# Mutations in an antibody Fv modelled against a DUF2007 domain-containing protein

The starting design was an antibody Fv set against a DUF2007 domain-containing protein from Alphaproteobacteria.

Target: MIEIFATDNNVIISRISALFDGAEVPFVVLGNHASLLGGGIMGIGQRVMVEEEYIPHALRLIREIGLESDVDFAAGLE

Starting design: VH: EVKLVESGGGLVKPGGSLKLSCTASGIDISKKTTSWVRQIPEKRLEWVASIRKTLFTNYPDSVKGRFTISRDNVRNILYLQMSSLRSEDTALYYCARGSRFDYWGQGTLVTVSS VL: DIVMTQAAFSNPVTLGTSASISCRSTKSFNPKSGINPLYWYLQKPGQSPQLLIYQGSNLASGVPDRFSSSGSGTDFTLRISRVEAEDVGVYYCAQLYNNPYTFGGGTKLEIK

Predicted starting complex, target first:
């Protein structure tokens, strides 16, 4: 499993989880504690993981729904 | 026009501390990964630290525990707090923007010498 | 750590001819993702590095198409067709995927 992006926005996680489920892209969401984030009660930073062979499909799906500027892509994945 | 200007370099003794700044204009550093990369006097480039727009940070083992990357989104400034400095940390320190390092500043020189 | 290896000097080239700069990695870059984590940078004399090629073969904005990159696995080549005087500098390959991100030692392009 390889990280494709991170976000602290639970709405984006919900949207992308539904998108990946509907497209049968296997994924895992990993969370971090918020103690180092911005000092607010914002969402906990979360990383979305997929198997390497699914990365092109996952990136294409994210771009098709217009979320590519709203996620923090992992290095090398733009 | 994107502009990155590093400052805060200087001469420091081994074991000392120094804080570098990178002032950005023409871009919002909160919207992309920003990084520190250093150039050792014999041409070698070495990645030093990155901070993602989500505030996740990454370091190579060579500086982990001694260096801390941070940013001030309001002032649009990237920082590198360096401590326990060693002679091998002597380098020209650049800030760089993006996961591709597609914009670089001019660098600030750090010299660690007894 | 992934070590990126380059020769310190290219063969000197005549203006208007082709040049090649080689890079070798200690890890094969044949990912199931199809995404190549190889990057090339140019540092002209007295300047900061500038991005030339990202993700294997994509030209960065403003880079002329006489620059290209090829290779797979562990062996990669930057080619410069019709070398110009402004191409003088040090060329670095890098991998920006696995921590630690690593650069080659740089290859100086020299004009005859």
């Amino acid at each position: 499993m390889i990280e494709i992006f991170a976000t602290d926005n639970n709405v984006i996680i919900s949207r992308i989880s539904a998108l990946f489920d509907g497209a049968e892209v296997p994924f895992v969401v990993l969370g971090n504690h918020a103690s180092l984030l911005g000092g607010g009660i914002m969402g906990i930073g979360q990383r979305v993981m997929v198997e390497e062979e699914y990365i092109p499909h996952a990136l294409r799906l994210i771009r098709e729904i217009g979320l590519e500027s709203d996620v923090d892509f992992a290095a090398g994945l733009e | 026009e994107v502009k990155l200007v590093e400052s805060g370099g200087g001469l420091v003794k081994p074991g000392g501390s120094l804080k570098l700044s990178c002032t950005a204009s023409g871009i919002d550093i909160s919207k992309k990964t920003t990084s520190w990369v250093r150039q050792i006097p014999e041409k070698r480039l070495e990645w030093v630290a990155s901070i993602r727009k989500t505030l996740f940070t990454n370091y190579p083992d060579s500086v982990k525990g001694r260096f801390t990357i941070s940013r001030d989104n309001v002032r649009n400034i990237l920082y590198l707090q360096m401590s326990s400095l060693r002679s091998e940390d002597t380098a020209l320190y650049y800030c760089a923007r993006g996961s591709r390092f597609d914009y670089w500043g001019q660098g600030t020189l750090v010299t660690v010498s007894s | 750590d992934i070590v990126m290896t380059q020769a310190a000097f290219s063969n000197p080239v005549t203006l208007g001819t082709s040049a090649s700069i080689s890079c070798r990695s200690t890890k094969s870059f044949n990912p199931k993702s199809g995404i190549n984590p190889l990057y090339w940078y140019l540092q002209k004399p007295g300047q900061s590095p500038q991005l030339l090629i990202y993700q294997g073969s994509n030209l960065a904005s403003g880079v002329p198409d006489r620059f290209s990159s090829s290779g797979s696995g562990t062996d990669f080549t930057l080619r410069i067709s019709r070398v110009e005087a402004e191409d003088v500098g040090v060329y670095y390959c890098a991998q920006l995927y696995n921590n630690p991100y690593t650069f080659g030692g740089g290859t100086k392009l020299e004009i005859k």

All structures and binding outcomes here were computed, not measured. Binder residues are marked HC (heavy chain) or LC (light chain) and numbered sequentially along each chain; unmarked residues belong to the target.

The design sat mainly on CDR-H2 and CDR-L1. HC Arg52, HC Lys53 and HC Thr54 converged on target Asp72, while HC Phe56 rested against Ala6, Asn32 and Arg47. CDR-L1 met Glu52, Glu53, Ile55 and Leu77, and LC Gln55 hydrogen-bonded to the Gly76 backbone. Each round mutated the best design so far, called the parent.

Round 1. Given histidine in place of HC Leu55, serine in place of HC Phe56, valine in place of LC Pro31 and alanine in place of LC Ser33, the binder was predicted to bind worse. No reliable pose emerged. Serine could hardly cover the surface that the phenyl ring had occupied, a plausible cost, although LC Ser33, which lay against target Ile55, had also changed.

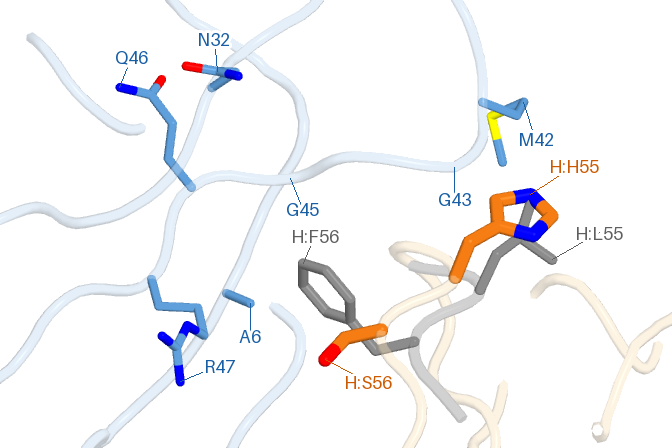
Serine at HC 56 and histidine at HC 55 near target Ala6, Asn32 and Arg47, with old side chains gray, new ones orange and target residues blue. Here and below, any dashes link polar atoms that lie close in one sampled model; some don't hold up in repeat predictions, and the text doesn't count them.

Round 2. With glycine in place of HC Leu55, binding was expected to stay about level with the parent. The leucine had no consistent partner, and glycine only grazed target Ala34. LC Lys32 lost its hold on target Glu52 without evident penalty. The leucine appeared dispensable in this pose, but the parent was kept.

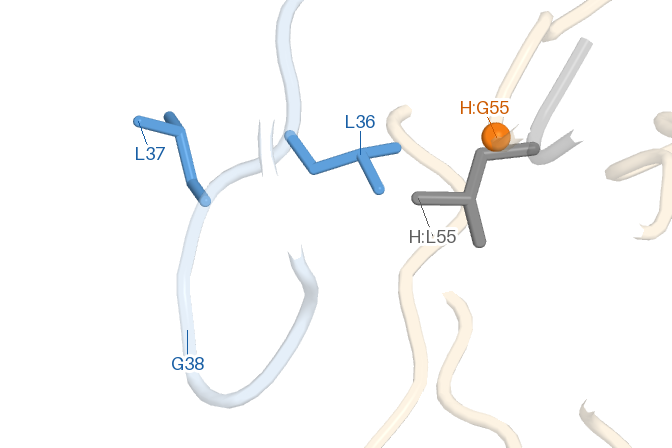
Glycine at HC 55, with target Leu36, Leu37 and Gly38.

Round 3. The variant with lysine in place of HC Arg52, leucine in place of HC Phe56, aspartate in place of LC Ile35 and tryptophan in place of LC Tyr97 was a worse predicted binder than the parent. Its placement was uncertain. Lysine kept the charge but lacked the forked guanidinium that had bridged target Glu3 and Asp72, and aspartate put a charge where isoleucine had met hydrophobic Leu77. Either could have contributed.

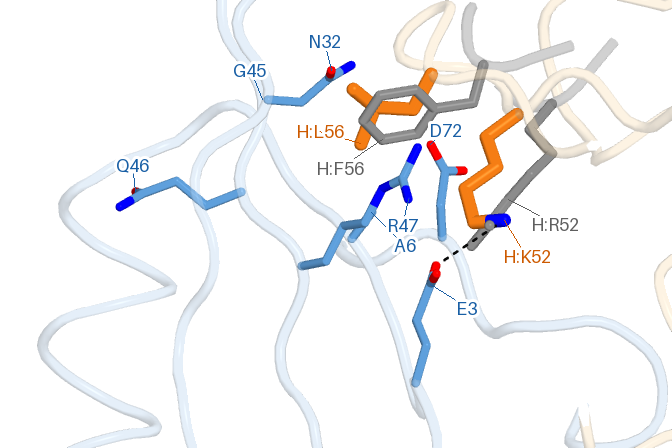
Lysine at HC 52 and leucine at HC 56, with target Glu3, Ala6, Arg47 and Asp72.

Round 4. Isoleucine in place of HC Phe56, with valine in place of LC Leu96, came out ahead of the parent in the prediction. Isoleucine kept only the contact with target Asn32, while valine, in CDR-L3, brushed Gly76 as well as Ala75. LC Gln55 gained a hydrogen bond to the Glu78 backbone, and LC Lys32 left Glu52. Smaller side chains may have let the target's tail settle closer. Both mutations were carried forward.

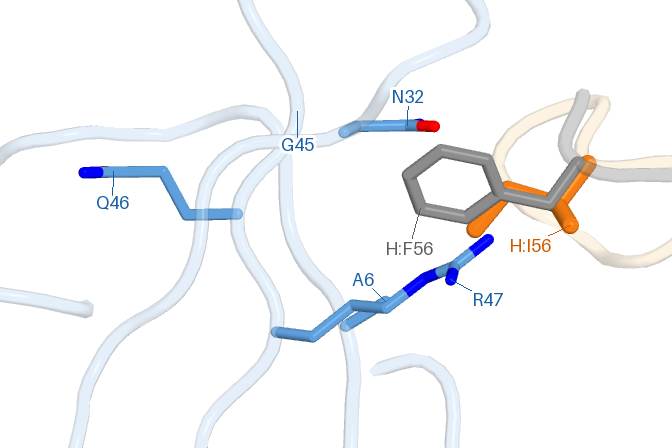
Isoleucine at HC 56, with target Ala6, Asn32 and Arg47.

Round 5. Given tyrosine in place of HC Arg52, arginine in place of HC Ser99, tyrosine in place of HC Arg100 and glycine in place of LC Pro31, the binder was expected to bind far worse. No dependable pose was found. Tyrosine put an uncharged ring beside target Glu3 and Asp72, perhaps crowding them, and both CDR-H3 residues that had hydrogen-bonded to Glu78 were replaced at once.

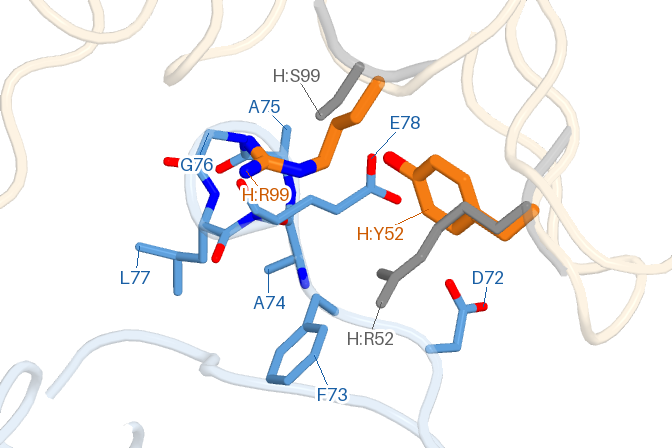
Tyrosine at HC 52 and arginine at HC 99, laid onto the parent's pose beside target Asp72 through Glu78.

Round 6. With lysine in place of both HC Arg52 and HC Thr54, arginine in place of LC Ser33 and histidine in place of LC Tyr39, predicted binding fell sharply. The complex had no settled arrangement. HC Thr54 had packed against target Ala6 and Asp72 and hydrogen-bonded to the latter. Added positive charge might seem suited to this acidic surface, but a long lysine probably could not reproduce that close fit.

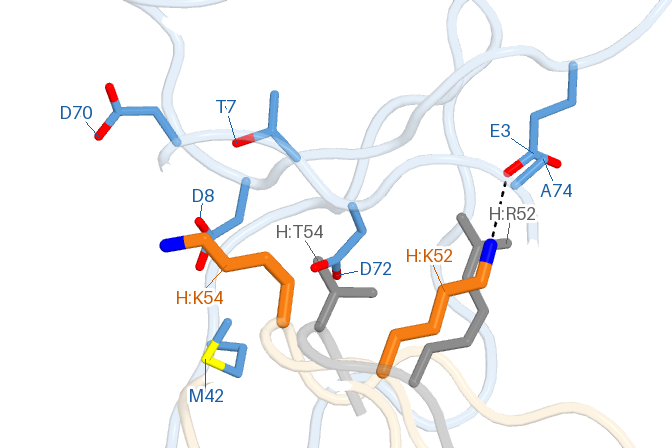
Lysines at HC 52 and HC 54, with target Glu3, Asp70 and Asp72.

Round 7. The variant with aspartate in place of HC Lys32, serine in place of HC Thr34, glycine in place of HC Arg52 and phenylalanine in place of LC Leu38 was a far better predicted binder than the parent. Glycine gave up the salt bridges to target Glu3 and Asp72, and aspartate turned a salt bridge with Glu78 into a like-charge approach. The other new residues made no lasting contact. However, the pose shifted: HC Lys53 moved its hydrogen bond from the Ser69 backbone to that of Glu68, and HC Thr54 packed against Val71 rather than Ala6. Removing the arginine may have allowed CDR-H2 to reseat, though no mutation was isolated. All four were carried forward.

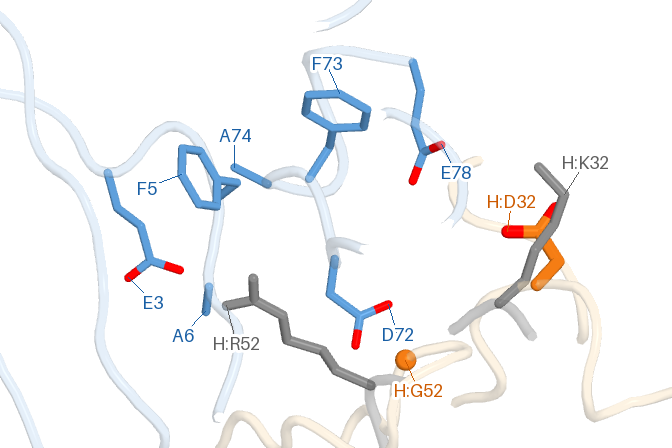
Glycine at HC 52 and aspartate at HC 32, with target Glu3, Asp72 and Glu78.

Round 8. Valine in place of LC Ile35 came out about level with the parent in the model. Both side chains lay against target Ile55 and Leu77, suggesting that a slightly shorter branched residue could serve this hydrophobic patch. The parent retained isoleucine.

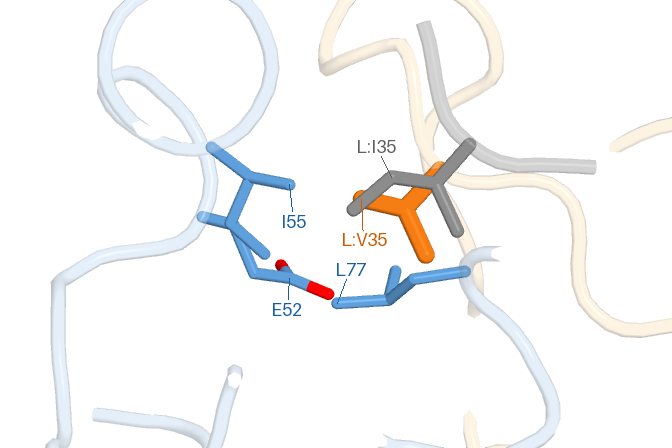
Valine at LC 35, with target Glu52, Ile55 and Leu77.

Round 9. Given histidine in place of HC Thr54, leucine in place of HC Ile56, tyrosine in place of HC Asn58 and leucine in place of LC Val96, the binder was predicted to bind far worse. It could not be placed with confidence. In the parent, HC Thr54 and HC Ile56 both gripped target Asp72, HC Asn58 hydrogen-bonded to Arg47, and LC Val96 made a backbone hydrogen bond with Gly76. Larger or differently branched residues may have disturbed these close approaches.

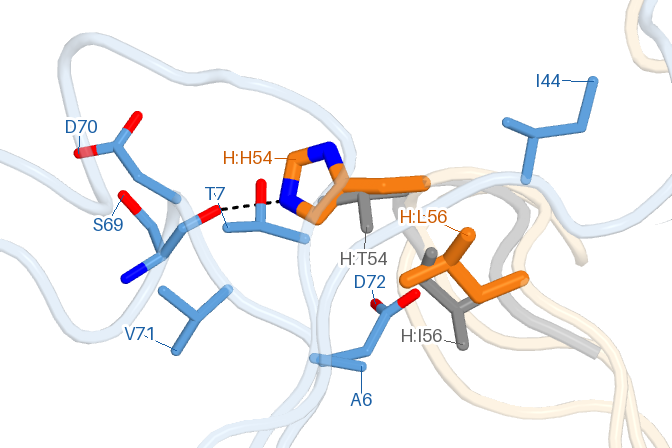
Leucine at HC 56 and histidine at HC 54, with target Ala6, Thr7, Val71 and Asp72.

Round 10. With histidine in place of HC Thr54 and aspartate in place of LC Val96, binding was expected to decrease greatly. No convincing pose remained. An imidazole would be a bulky substitute for the hydroxyl at target Asp72, and a carboxylate would find no compensating charge at Ala75 and Gly76. The two effects could not be separated.

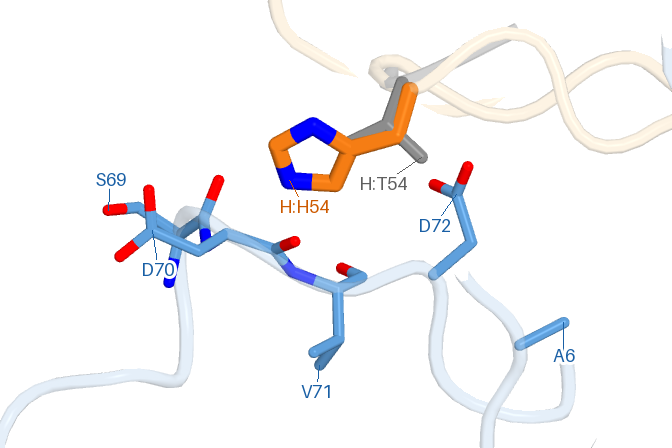
Histidine at HC 54, laid onto the parent's pose beside target Ala6, Val71 and Asp72.

Round 11. The variant with valine in place of HC Asp32, phenylalanine in place of HC Thr33, glutamine in place of HC Lys53 and serine in place of HC Leu55 was a far worse predicted binder. Its pose was unresolved. HC Lys53 had hydrogen-bonded to the backbone of target Glu68 and Val71 at the end of a helix, where exposed carbonyls tend to favor a positive charge. Neutral glutamine may have anchored less well; the other replaced residues had made little favorable contact.

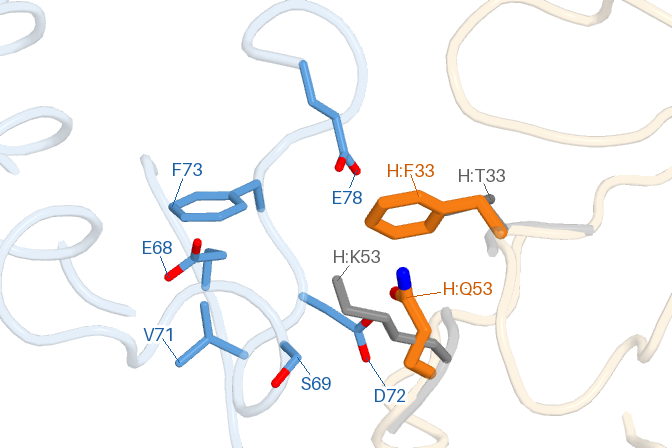
Glutamine at HC 53 and phenylalanine at HC 33, laid onto the parent's pose beside target Glu68, Ser69 and Val71.

Round 12. Isoleucine in place of HC Leu55, aspartate in place of both HC Ser99 and LC Tyr39, and phenylalanine in place of LC Val96 came out far behind the parent in the prediction. No trustworthy pose resulted. The last three positions surrounded target Ala75, so the variant probably crowded the tail with a ring while bringing negative charge toward Glu78.

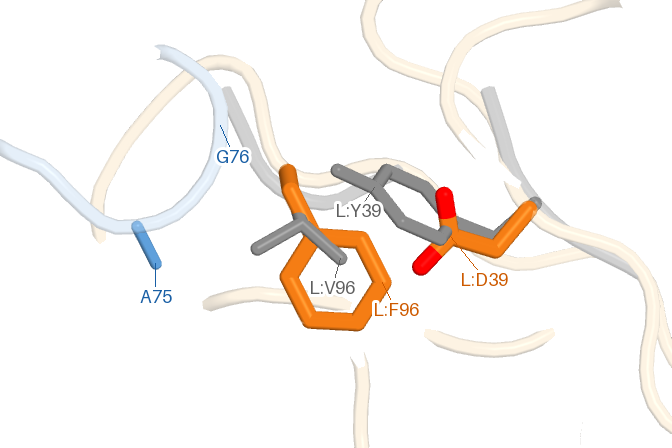
Phenylalanine at LC 96 and aspartate at LC 39, laid onto the parent's pose beside target Ala75 and Gly76.

Round 13. Given serine in place of HC Gly52 and leucine in place of LC Tyr97, the binder was expected to bind far worse. Serine gained a hydrogen bond to target Asp72, but neighboring HC Lys53 lost its contacts with Glu68, Ser69 and Val71. Leucine still met Ile2 and reached Leu77, yet could not supply the tyrosine's hydrogen bond to Glu52. The new contacts apparently did not repay those lost.

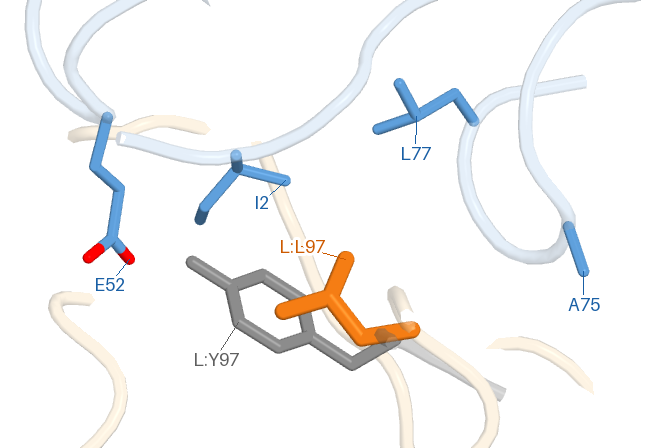
Leucine at LC 97, with target Ile2, Glu52 and Leu77.

Round 14. With tryptophan in place of HC Thr54, asparagine in place of both HC Ile56 and LC Val96, and lysine in place of LC Tyr97, computed binding dropped steeply. The model gave no firm placement. Tryptophan was probably too large beside target Val71 and Asp72, while the other mutations put polar groups where the parent had packed against Ala6, Ala75 and Ile2.

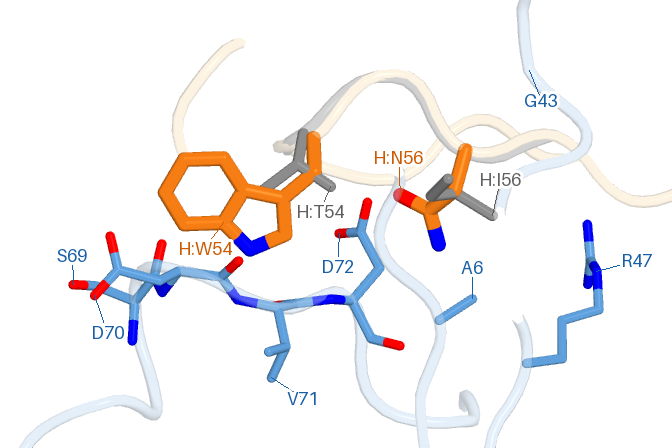
Tryptophan at HC 54 and asparagine at HC 56, laid onto the parent's pose beside target Ala6, Val71 and Asp72.

Round 15. The variant with leucine in place of LC Pro100 was a better predicted binder than the parent. Neither residue engaged the target, so the effect was presumably indirect, perhaps through releasing proline's constraint on CDR-L3. LC Phe29 now packed against target Ile2, Glu52 and Ile55, and HC Asp32 no longer lay close to Glu78, although HC Ile56 lost its backbone hydrogen bond to Asp72. The leucine was carried forward.

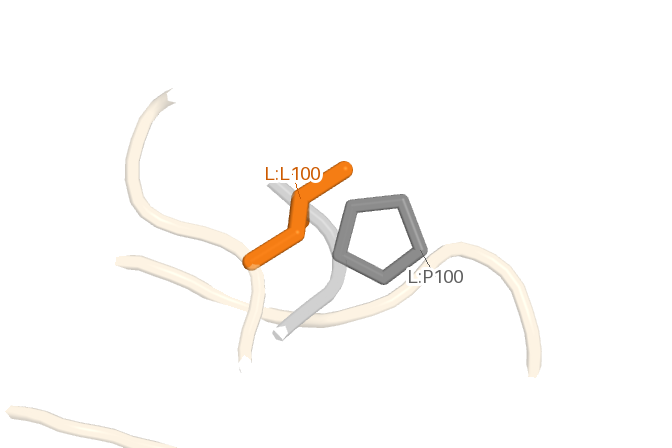
Leucine at LC 100, with no target residue near enough to be drawn.

Round 16. Arginine in place of HC Lys53, with tyrosine in place of each of HC Arg100, LC Ser33 and LC Asn99, came out far behind the parent in the model. The arginine kept the lysine's contacts and added a salt bridge to target Glu78. LC Tyr99 spread over Phe5 and Phe73 but lost the asparagine's hydrogen bonds to Glu3 and Ala75. LC Phe29 left Glu52 and Ile55, and HC Asp32 again approached Glu78. With so much also gained, the contacts did not readily explain the size of the drop.

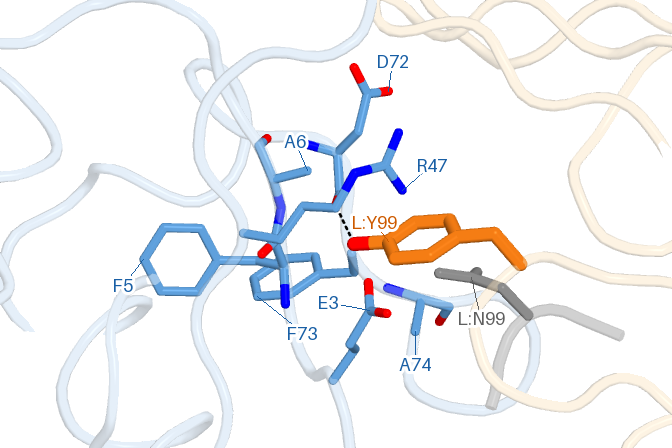
Tyrosine at LC 99, with target Glu3, Phe5, Phe73 and Ala74.

Round 17. Given tyrosine in place of HC Asn58 and valine in place of LC Ile35, the binder was predicted to bind worse. Tyrosine kept the hydrogen bond to target Arg47 and added one to Glu3. Valine, however, lost Ile55 and only skimmed Leu77, and LC Phe29 withdrew from Ile2 and Glu52. Since valine alone had been tolerated in round 8, the tyrosine or the changed parent may have loosened the LC packing.

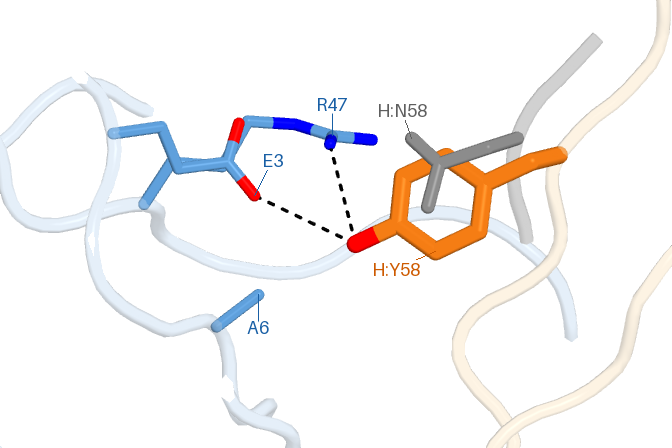
Tyrosine at HC 58, with target Glu3, Ala6 and Arg47.

The best design overall came from round 15 and combined the mutations of rounds 4, 7 and 15. It had a confidently modelled interface and was predicted to bind far better than the starting design.

Final design: VH: EVKLVESGGGLVKPGGSLKLSCTASGIDISKDTSSWVRQIPEKRLEWVASIGKTLITNYPDSVKGRFTISRDNVRNILYLQMSSLRSEDTALYYCARGSRFDYWGQGTLVTVSS VL: DIVMTQAAFSNPVTLGTSASISCRSTKSFNPKSGINPFYWYLQKPGQSPQLLIYQGSNLASGVPDRFSSSGSGTDFTLRISRVEAEDVGVYYCAQVYNNLYTFGGGTKLEIK

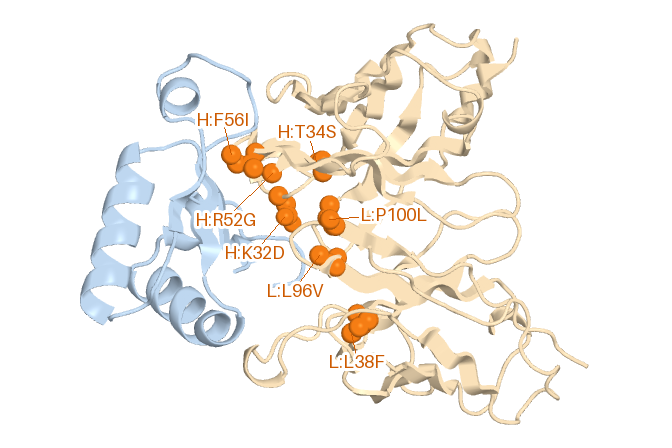
The final complex, with the target pale blue, the binder pale orange and side chains that differ from the start as orange spheres.

The predictions favored a compact CDR-H2 fitted to the target's Glu68 to Asp72 stretch: glycine at HC 52, lysine at HC 53 to reach the backbone, threonine at HC 54 to bond with Asp72, isoleucine at HC 56 against Ala6 and Thr7, and asparagine at HC 58 beside Arg47. On the other chain, they favored hydrophobic LC Phe29 and LC Ile35 over the patch formed by Ile2, Ile55 and Leu77, a small valine at LC 96 against Ala75 and Gly76, and leucine over proline at LC 100. LC Tyr97 and LC Asn99 supplied hydrogen bonds to Glu52 and Glu3, while LC Gln55 and HC Arg100 held the backbone of the tail.

The predictions disfavored variants with bulk at HC 54, large or polar residues at LC 96, or new aspartates around Ala75 to Leu77, though these were seen only in combination with other mutations. Added salt bridges and aromatic contacts were no guarantee of better predicted binding, and close fit appeared to matter more than matching the target's negative charge.